# Design review: a nanobody against an AraC-type sugar-binding domain

The surface this nanobody covers combines hydrophobic loop residues, the face of a helix near the target's C-terminus, and a scattering of charged and polar side chains. The target is an AraC-type arabinose-binding/dimerisation domain-containing protein from Actinomycetota.

Target sequence: MGFTNKSTAETQDFGLAVDRSADLDDITVNFVSIRETHSLKDALAGLPNGQCACPHWGYVLAGTLTVDYGDREESYGPGDAFYMTPGHVPTAEAGSEFVQFSPKDQLAATVAAIQAHMQQLQQA

Starting nanobody: QLQLVESGGGLVQAGGSLRLSCTASGSAYVMGWFRQGPGKEREFVAVIVLKAGSTYYVDSVKGRFTISRDNAKNTLYLQMNSLKSEDTAVYYCAAGTLIPGGYQYWGKGTRVTVSS

Co-folded model of the target and the binder:
Amino acid sequence: MGFTNKSTAETQDFGLAVDRSADLDDITVNFVSIRETHSLKDALAGLPNGQCACPHWGYVLAGTLTVDYGDREESYGPGDAFYMTPGHVPTAEAGSEFVQFSPKDQLAATVAAIQAHMQQLQQA
Amino acid sequence: QLQLVESGGGLVQAGGSLRLSCTASGSAYVMGWFRQGPGKEREFVAVIVLKAGSTYYVDSVKGRFTISRDNAKNTLYLQMNSLKSEDTAVYYCAAGTLIPGGYQYWGKGTRVTVSS
Repeated sequence: MGFTNKSTAETQDFGLAVDRSADLDDITVNFVSIRETHSLKDALAGLPNGQCACPHWGYVLAGTLTVDYGDREESYGPGDAFYMTPGHVPTAEAGSEFVQFSPKDQLAATVAAIQAHMQQLQQA
Repeated sequence: QLQLVESGGGLVQAGGSLRLSCTASGSAYVMGWFRQGPGKEREFVAVIVLKAGSTYYVDSVKGRFTISRDNAKNTLYLQMNSLKSEDTAVYYCAAGTLIPGGYQYWGKGTRVTVSS
């Protein structure tokens, strides 16, 4: 199937954000709604350089998505199409709405690395 | 492996109160409560971001439920007041991150039954 929709994608409500996801072949599509401003800095802290290596392509429908690359910062607002290149730490403002596209296996590897780091902290 | 152990569930009269506890064996970035009522899908109830302390609640429990934590005991609480029959559910403690994949660790749940 060559398309997906926010209304048919699998919904996970995390409280601070809602993620609606589906796979299109080797690409994961995430429709993200942000309820409360937050950064992924602490979640990414155990990764190399504290950064996400998974690329994202996307589009901002509302609000602001700010991305820290360490040596520079980019901000994406409504109507921006973006390529969030490897090496990023995102922050999203409350009320933001965006869609992003990521390689399925690279996204899964990032999540697994974060989970592994959490497990290491528990064993200290 | 992060282990989460819930306690405090039971039978309570409508209008009554219960406090649920969840003891965590290690660190997390966020912790929250979910519930699954009879014949329903599991639903989000409340979350706390452990470092920042910010909280969020599903609308149906706002003003009645309070999420909190005791850092010294590594324990998450859910104070449930003014209980209604629709609050009857198995309540699950969850821990994880805010990225896709969400909550990676789940407790086995504690049952709350609200009788009229």

All structures and effects on binding come from computational prediction, and none has been measured. Residues are numbered sequentially along each chain, without an antibody numbering scheme. Every substitution is in the binder, and each mutant is built on and compared with the incumbent, the best design so far.

## 1. L98A

L98A comes out behind the starting design in the prediction. Binder L98, in CDR3, rests against target L16, H38 and L40, and with alanine there the nanobody can no longer be placed with confidence. A lone methyl group probably covers too little of this largely hydrophobic patch.

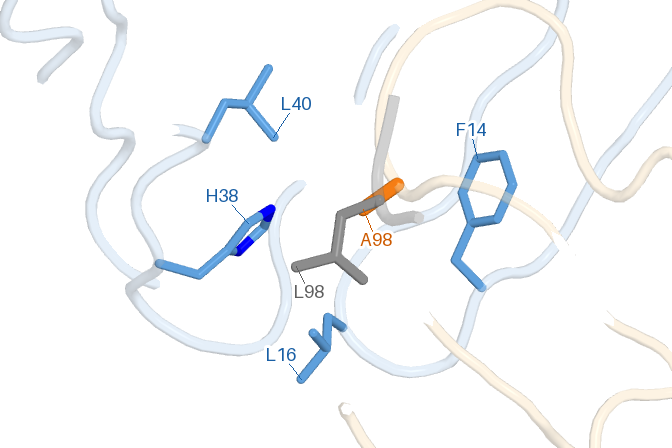
L98A beside target F14, L16, H38 and L40, with the old side chain gray, the new one orange and target residues blue. Each close-up shows one of several predicted models, with close polar atoms joined by dashes; only those that persist from model to model count as bonds in the text.

## 2. T97L+I99N+Y105D

T97L+I99N+Y105D finishes about level in the prediction and is not kept. Binder L97 extends the contact with target I114 to Q115 and M118, while N99 trades target L40, V111 and I114 for F14. Binder D105 loses the tyrosine's packing against target M118 and hydrogen bond to Q119, and binder L2 loses its backbone hydrogen bond to target Q122. The leucine's wider reach, with a new contact between binder P100 and target V111, may offset these losses.

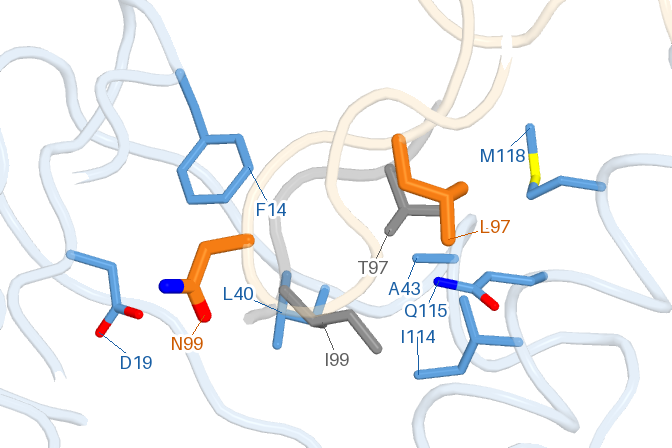
T97L and I99N among target F14, L40, I114, Q115 and M118.

## 3. S27Y+G96L+G102V

The prediction puts S27Y+G96L+G102V behind. The original residues only graze the target: S27 and G96 along the helix carrying target M118, and G102 near target Q12 and F14. The mutant has no reliable pose, perhaps because replacing two glycines crowds or reshapes CDR3.

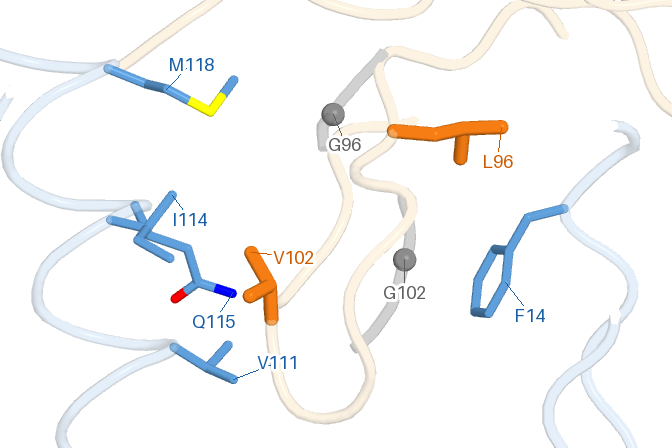
G96L and G102V, laid onto the incumbent's pose, near target F14, V111, I114 and M118.

## 4. G96P+T97F+I99F

G96P+T97F+I99F also falls behind in the prediction. In the incumbent, T97 and I99 both lean on target I114, and I99 reaches target L40 and V111 too. A proline and two aromatic rings may be more than this short stretch can accommodate, though the modelled complex is too uncertain to show how.

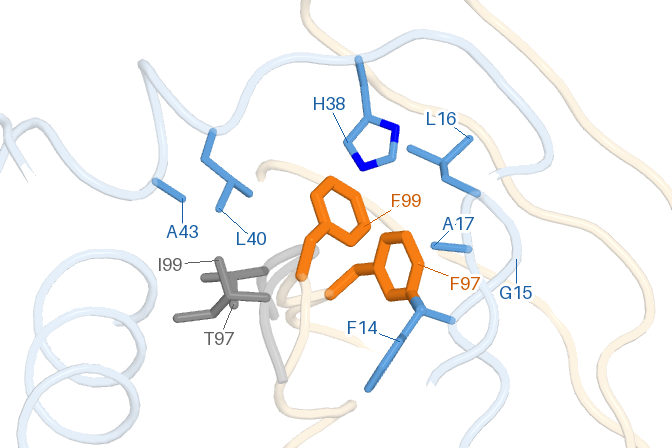
T97F and I99F with target F14, L16, H38, L40 and A43.

## 5. K51Y

With K51Y, the nanobody comes out behind in the prediction. Binder K51, in CDR2, forms a salt bridge with target D42, and the tyrosine mutant finds no convincing placement. Losing the positive charge opposite the aspartate is the likely cause.

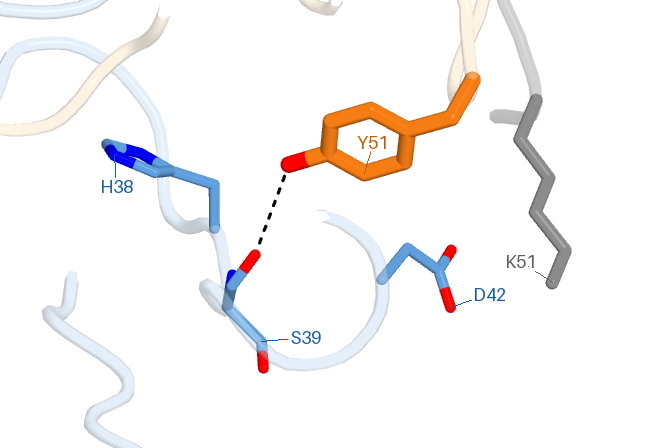
K51Y beside target H38, S39 and D42.

## 6. S27T+V49L+L98T

S27T+V49L+L98T trails the incumbent in the prediction. Binder V49 and L98 both touch target L16, so two substitutions disturb one hydrophobic patch, and the binding mode becomes uncertain. The polar, branched threonine at 98 may suit that patch poorly, but its effect is not isolated.

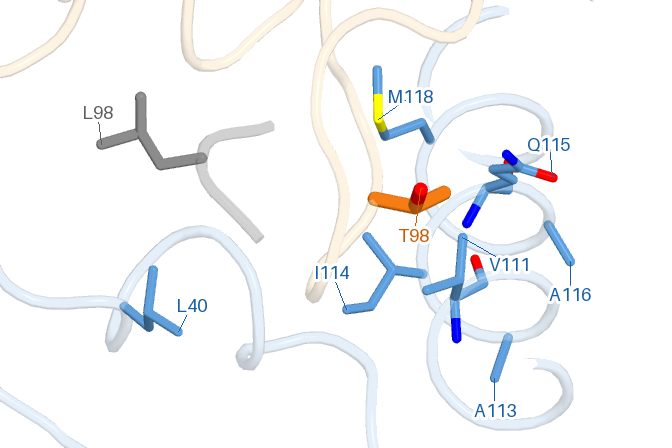
L98T, laid onto the incumbent's pose, with target L40, V111, I114 and M118.

## 7. I99G+G101S+Q104R

In the prediction, I99G+G101S+Q104R lands behind. Glycine removes the side chain that meets target L40, V111 and I114, serine adds bulk near target Q12, and arginine replaces a neutral contact with target Q115. No dependable pose remains, and lost hydrophobic packing is one plausible reason.

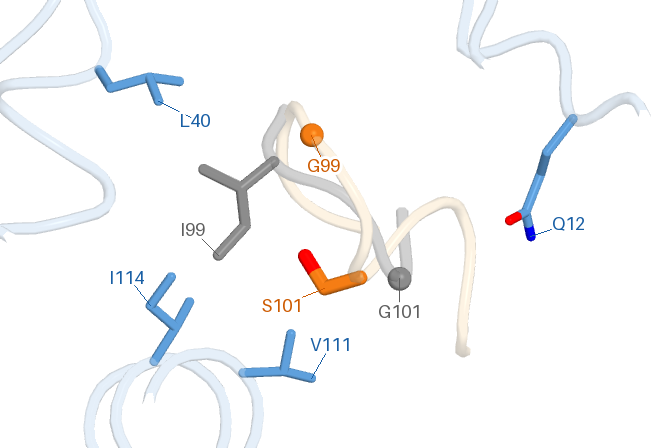
I99G and G101S near target Q12, L40, V111 and I114.

## 8. G96Y+Q104L+Y105S

G96Y+Q104L+Y105S comes out behind in the prediction. All three positions face the target helix, where binder Q104 meets target Q115 and binder Y105 engages target M118 and Q119. The mutant cannot be positioned reliably. Since mutant 2 loses Y105 and stays level, the other two substitutions may share the blame.

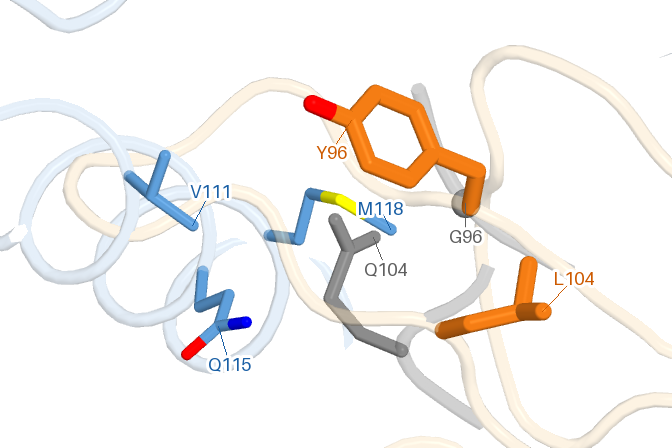
G96Y and Q104L, laid onto the incumbent's pose, beside target V111, Q115 and M118.

## 9. Y56E

The prediction places Y56E behind. Binder Y56 lies against target G15 and R35 and hydrogen-bonds to the arginine. Glutamate could in principle pair with that arginine, yet no well-defined complex results. Its charge may be unwelcome so close to target E36.

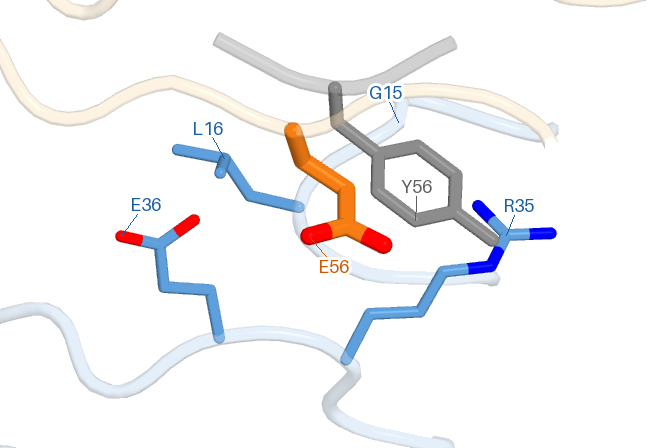
Y56E beside target G15, L16, R35 and E36.

## 10. S27N+G102M+Y105M

S27N+G102M+Y105M ends up behind in the prediction. Methionine at 105 lacks the hydroxyl available for hydrogen bonding to target Q119, and methionine at 102 puts a long side chain where glycine only skims target Q12 and F14. With the pose in doubt, the cause stays open.

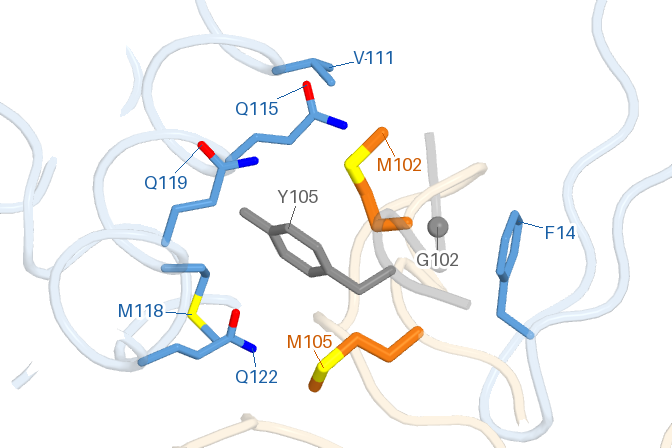
G102M and Y105M with target F14, Q115, M118, Q119 and Q122.

## 11. K51I+I99P+P100D

K51I+I99P+P100D drops behind in the prediction. It removes the charge that pairs with target D42, replaces the isoleucine against target I114, and introduces an acid near target D19. Any of these could account for the lack of a credible pose.

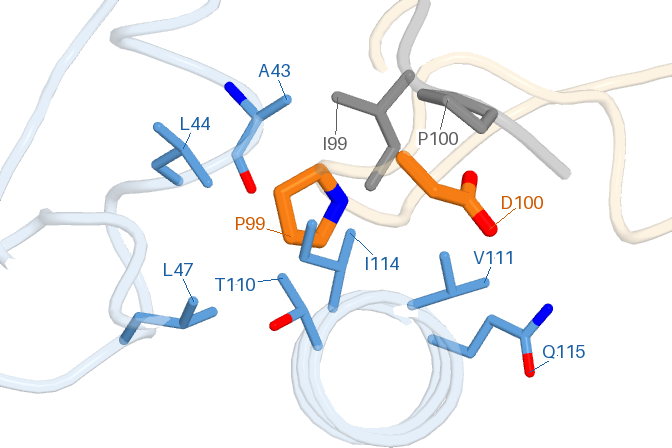
I99P and P100D, laid onto the incumbent's pose, near target A43, V111, I114 and Q115.

## 12. Y29V+L98M+Q104S

Y29V+L98M+Q104S comes out ahead in the prediction and becomes the incumbent. Binder V29, in CDR1, keeps target D42 but gives up A43 and M118, while M98 keeps target L16 and H38 but leaves L40. Binder S104 replaces packing against target Q115 with a hydrogen bond, and Y105 loses its bond to target Q119. These mostly lost contacts do not explain the gain, although smaller side chains at 29 and 104 may let the loops settle more comfortably.

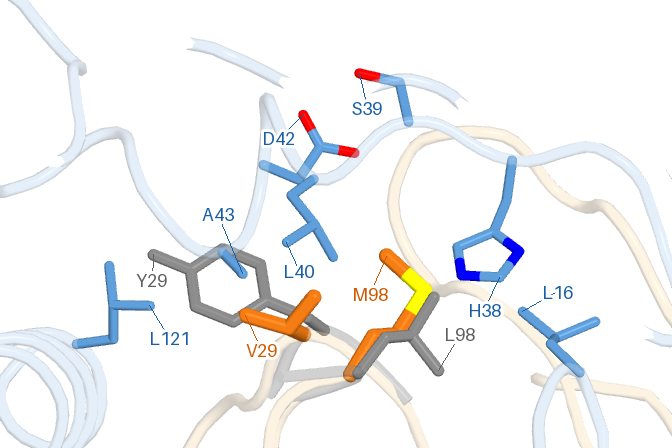
Y29V and L98M among target L16, H38, L40, D42 and A43.

## 13. M98P

M98P moves ahead in the prediction and is carried forward. Proline retains target H38 and lets go of L16. Elsewhere, binder T97 gains target A43, binder P100 gains target F14, and a backbone hydrogen bond to target Q122 passes from binder L2 to S27. Binder Y105 comes away from target M118. Proline may hold CDR3 in a favorable shape while still offering a nonpolar surface, which would explain why it fares better than alanine.

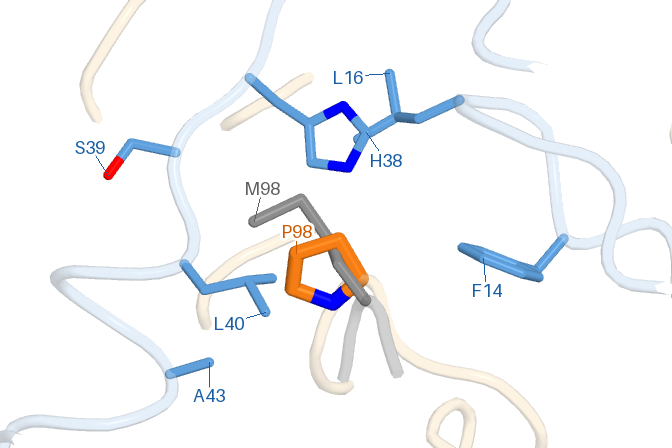
M98P with target F14, L16, H38, L40 and A43.

## 14. S104Q

The reversion S104Q comes out behind in the prediction. In this incumbent the serine only brushes target Q115, and glutamine restores packing there. However, binder P98 shifts from target H38 to F14, P100 loses target F14, and K51 loses its packing against target D42. The longer side chain appears to make one local contact at the expense of the wider fit.

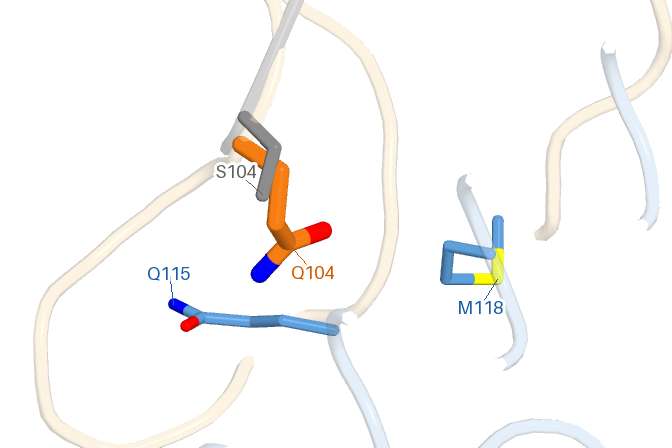
S104Q beside target Q115 and M118.

## 15. S27R+T97D+G101V

S27R+T97D+G101V falls far behind in the prediction. The incumbent's T97 sits among target A43, I114 and M118, a nonpolar setting that probably disfavors aspartate. Its G101 makes backbone hydrogen bonds to target Q12 and Q115, which a branched valine could distort. The mutant yields no trustworthy pose to test either idea.

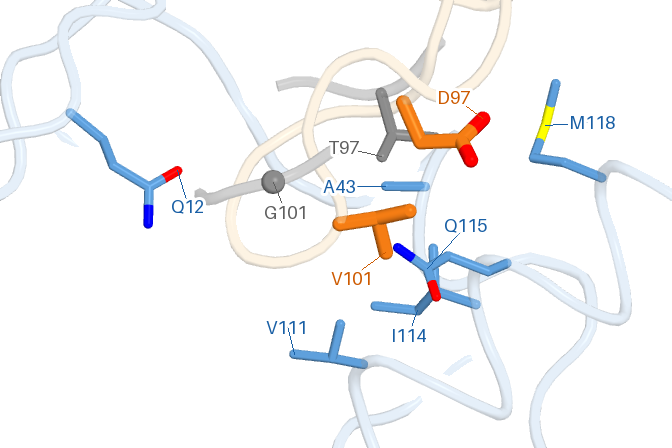
T97D and G101V, laid onto the incumbent's pose, near target Q12, A43, I114, Q115 and M118.

## 16. K51Y+Y56Q+G101S

The prediction leaves K51Y+Y56Q+G101S far behind. The salt bridge to target D42 is removed, the residues facing target R35 and Q12 change too, and the nanobody has no clear placement. K51Y is unfavorable alone in mutant 5, so it probably contributes here.

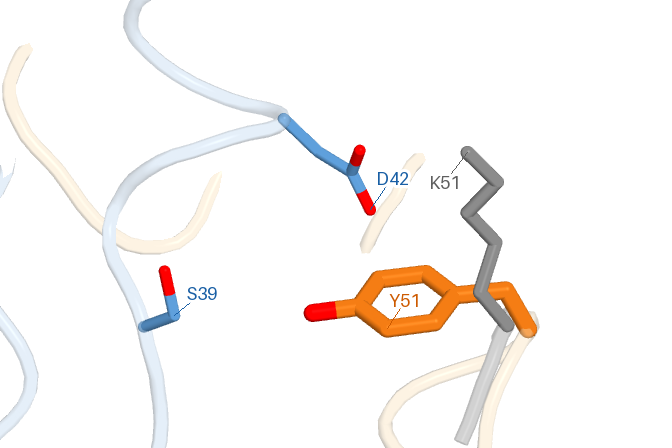
K51Y, laid onto the incumbent's pose, beside target S39 and D42.

## 17. K51L+T97F+I99F

K51L+T97F+I99F is behind by a wide margin in the prediction. Leucine cannot form the salt bridge to target D42, and two phenylalanines replace the compact residues against target I114. The unresolved pose echoes mutants 4 and 5, suggesting lost charge, excess bulk or both.

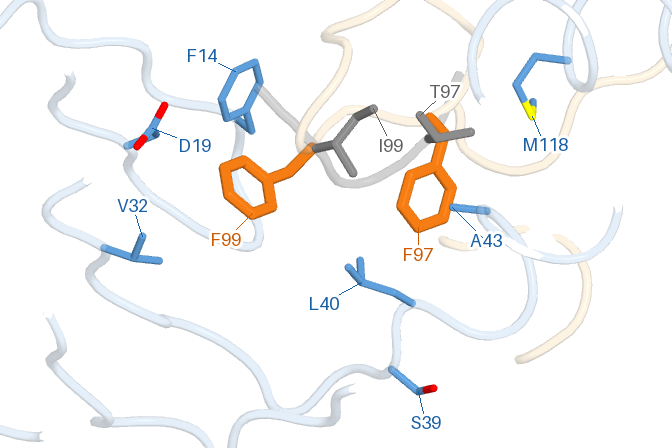
T97F and I99F with target F14, L40, A43 and M118.

## 18. G26N+S27Q+P100M

With G26N+S27Q+P100M, the design comes out far behind in the prediction. Binder G26 and S27 lie by target Q122, the latter making a backbone hydrogen bond, while P100 rests on target F14 and D19. No firm pose emerges. Losing the proline may loosen CDR3, but the CDR1 substitutions could matter as well.

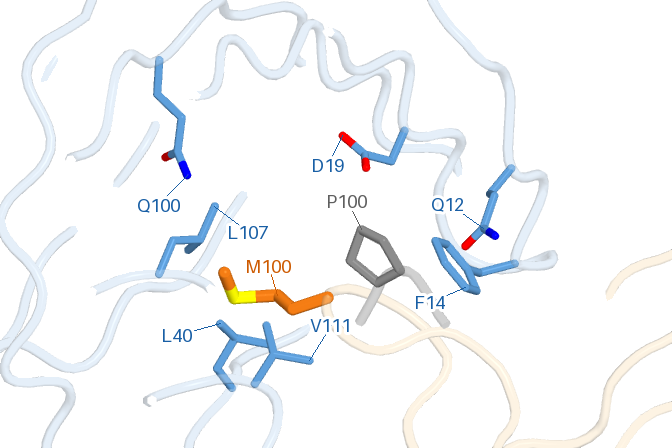
P100M among target Q12, F14, D19, L107 and V111.

## 19. S27M+Y56A+G101N

S27M+Y56A+G101N comes out far ahead in the prediction and takes over as incumbent. Binder M27 keeps the backbone hydrogen bond to target Q122 and adds hydrophobic contact with L121. Binder N101 keeps the backbone bonds to target Q12 and Q115 and adds another hydrogen bond to Q12, a natural pairing of amides.

Binder A56 gives up the tyrosine's hydrogen bond but lies against target R35 and E36. Binder F44 now reaches target R35, and P98 moves from target H38 to L16. The small, neutral alanine may allow a closer approach, though no substitution can be credited alone.

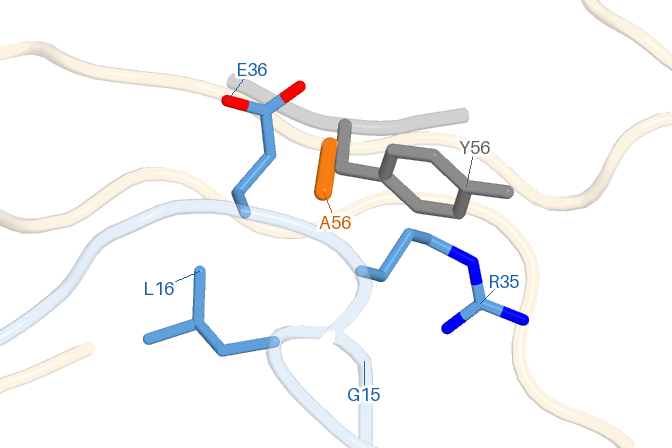
Y56A beside target G15, L16, R35 and E36.

## What the predictions favor on this target

The best design overall is mutant 19, which differs from the start by S27M+Y29V+Y56A+L98P+G101N+Q104S. It is far ahead of the start in the prediction, and its interface is modelled with confidence.

Final nanobody: QLQLVESGGGLVQAGGSLRLSCTASGMAVVMGWFRQGPGKEREFVAVIVLKAGSTAYVDSVKGRFTISRDNAKNTLYLQMNSLKSEDTAVYYCAAGTPIPNGYSYWGKGTRVTVSS

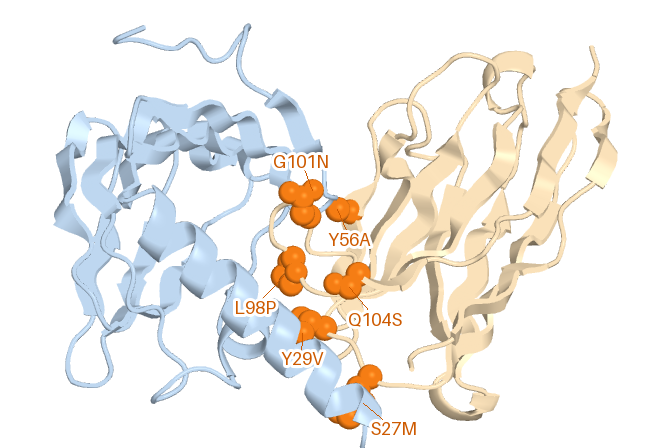
The final complex, with the target pale blue, the binder pale orange and side chains that differ from the start as orange spheres.

CDR3 carries much of the interface, and the predictions favor compact side chains on a constrained loop. Binder T97 and I99 meet target I114, P98 meets target L16, and P100 and Y103 cover target F14. Proline at 98 and serine at 104 each have support from a single substitution. Binder F44, V47 and V49 cover target D13, G15 and L16, though none is tested alone.

Around this core, the predictions favor a positive charge at binder 51 facing target D42. On evidence from combined substitutions only, they also favor a flexible hydrophobic residue at 27 against target L121, an amide at 101 beside target Q12, and small neutral residues at 29 and 56.

The predictions disfavor removing the lysine at 51, placing glutamate at 56, trimming 98 to alanine and restoring glutamine at 104. Mutants that replace binder G96, P100 or G102, put aspartate at 97, or put phenylalanine at both 97 and 99 also come out behind, though always alongside other substitutions.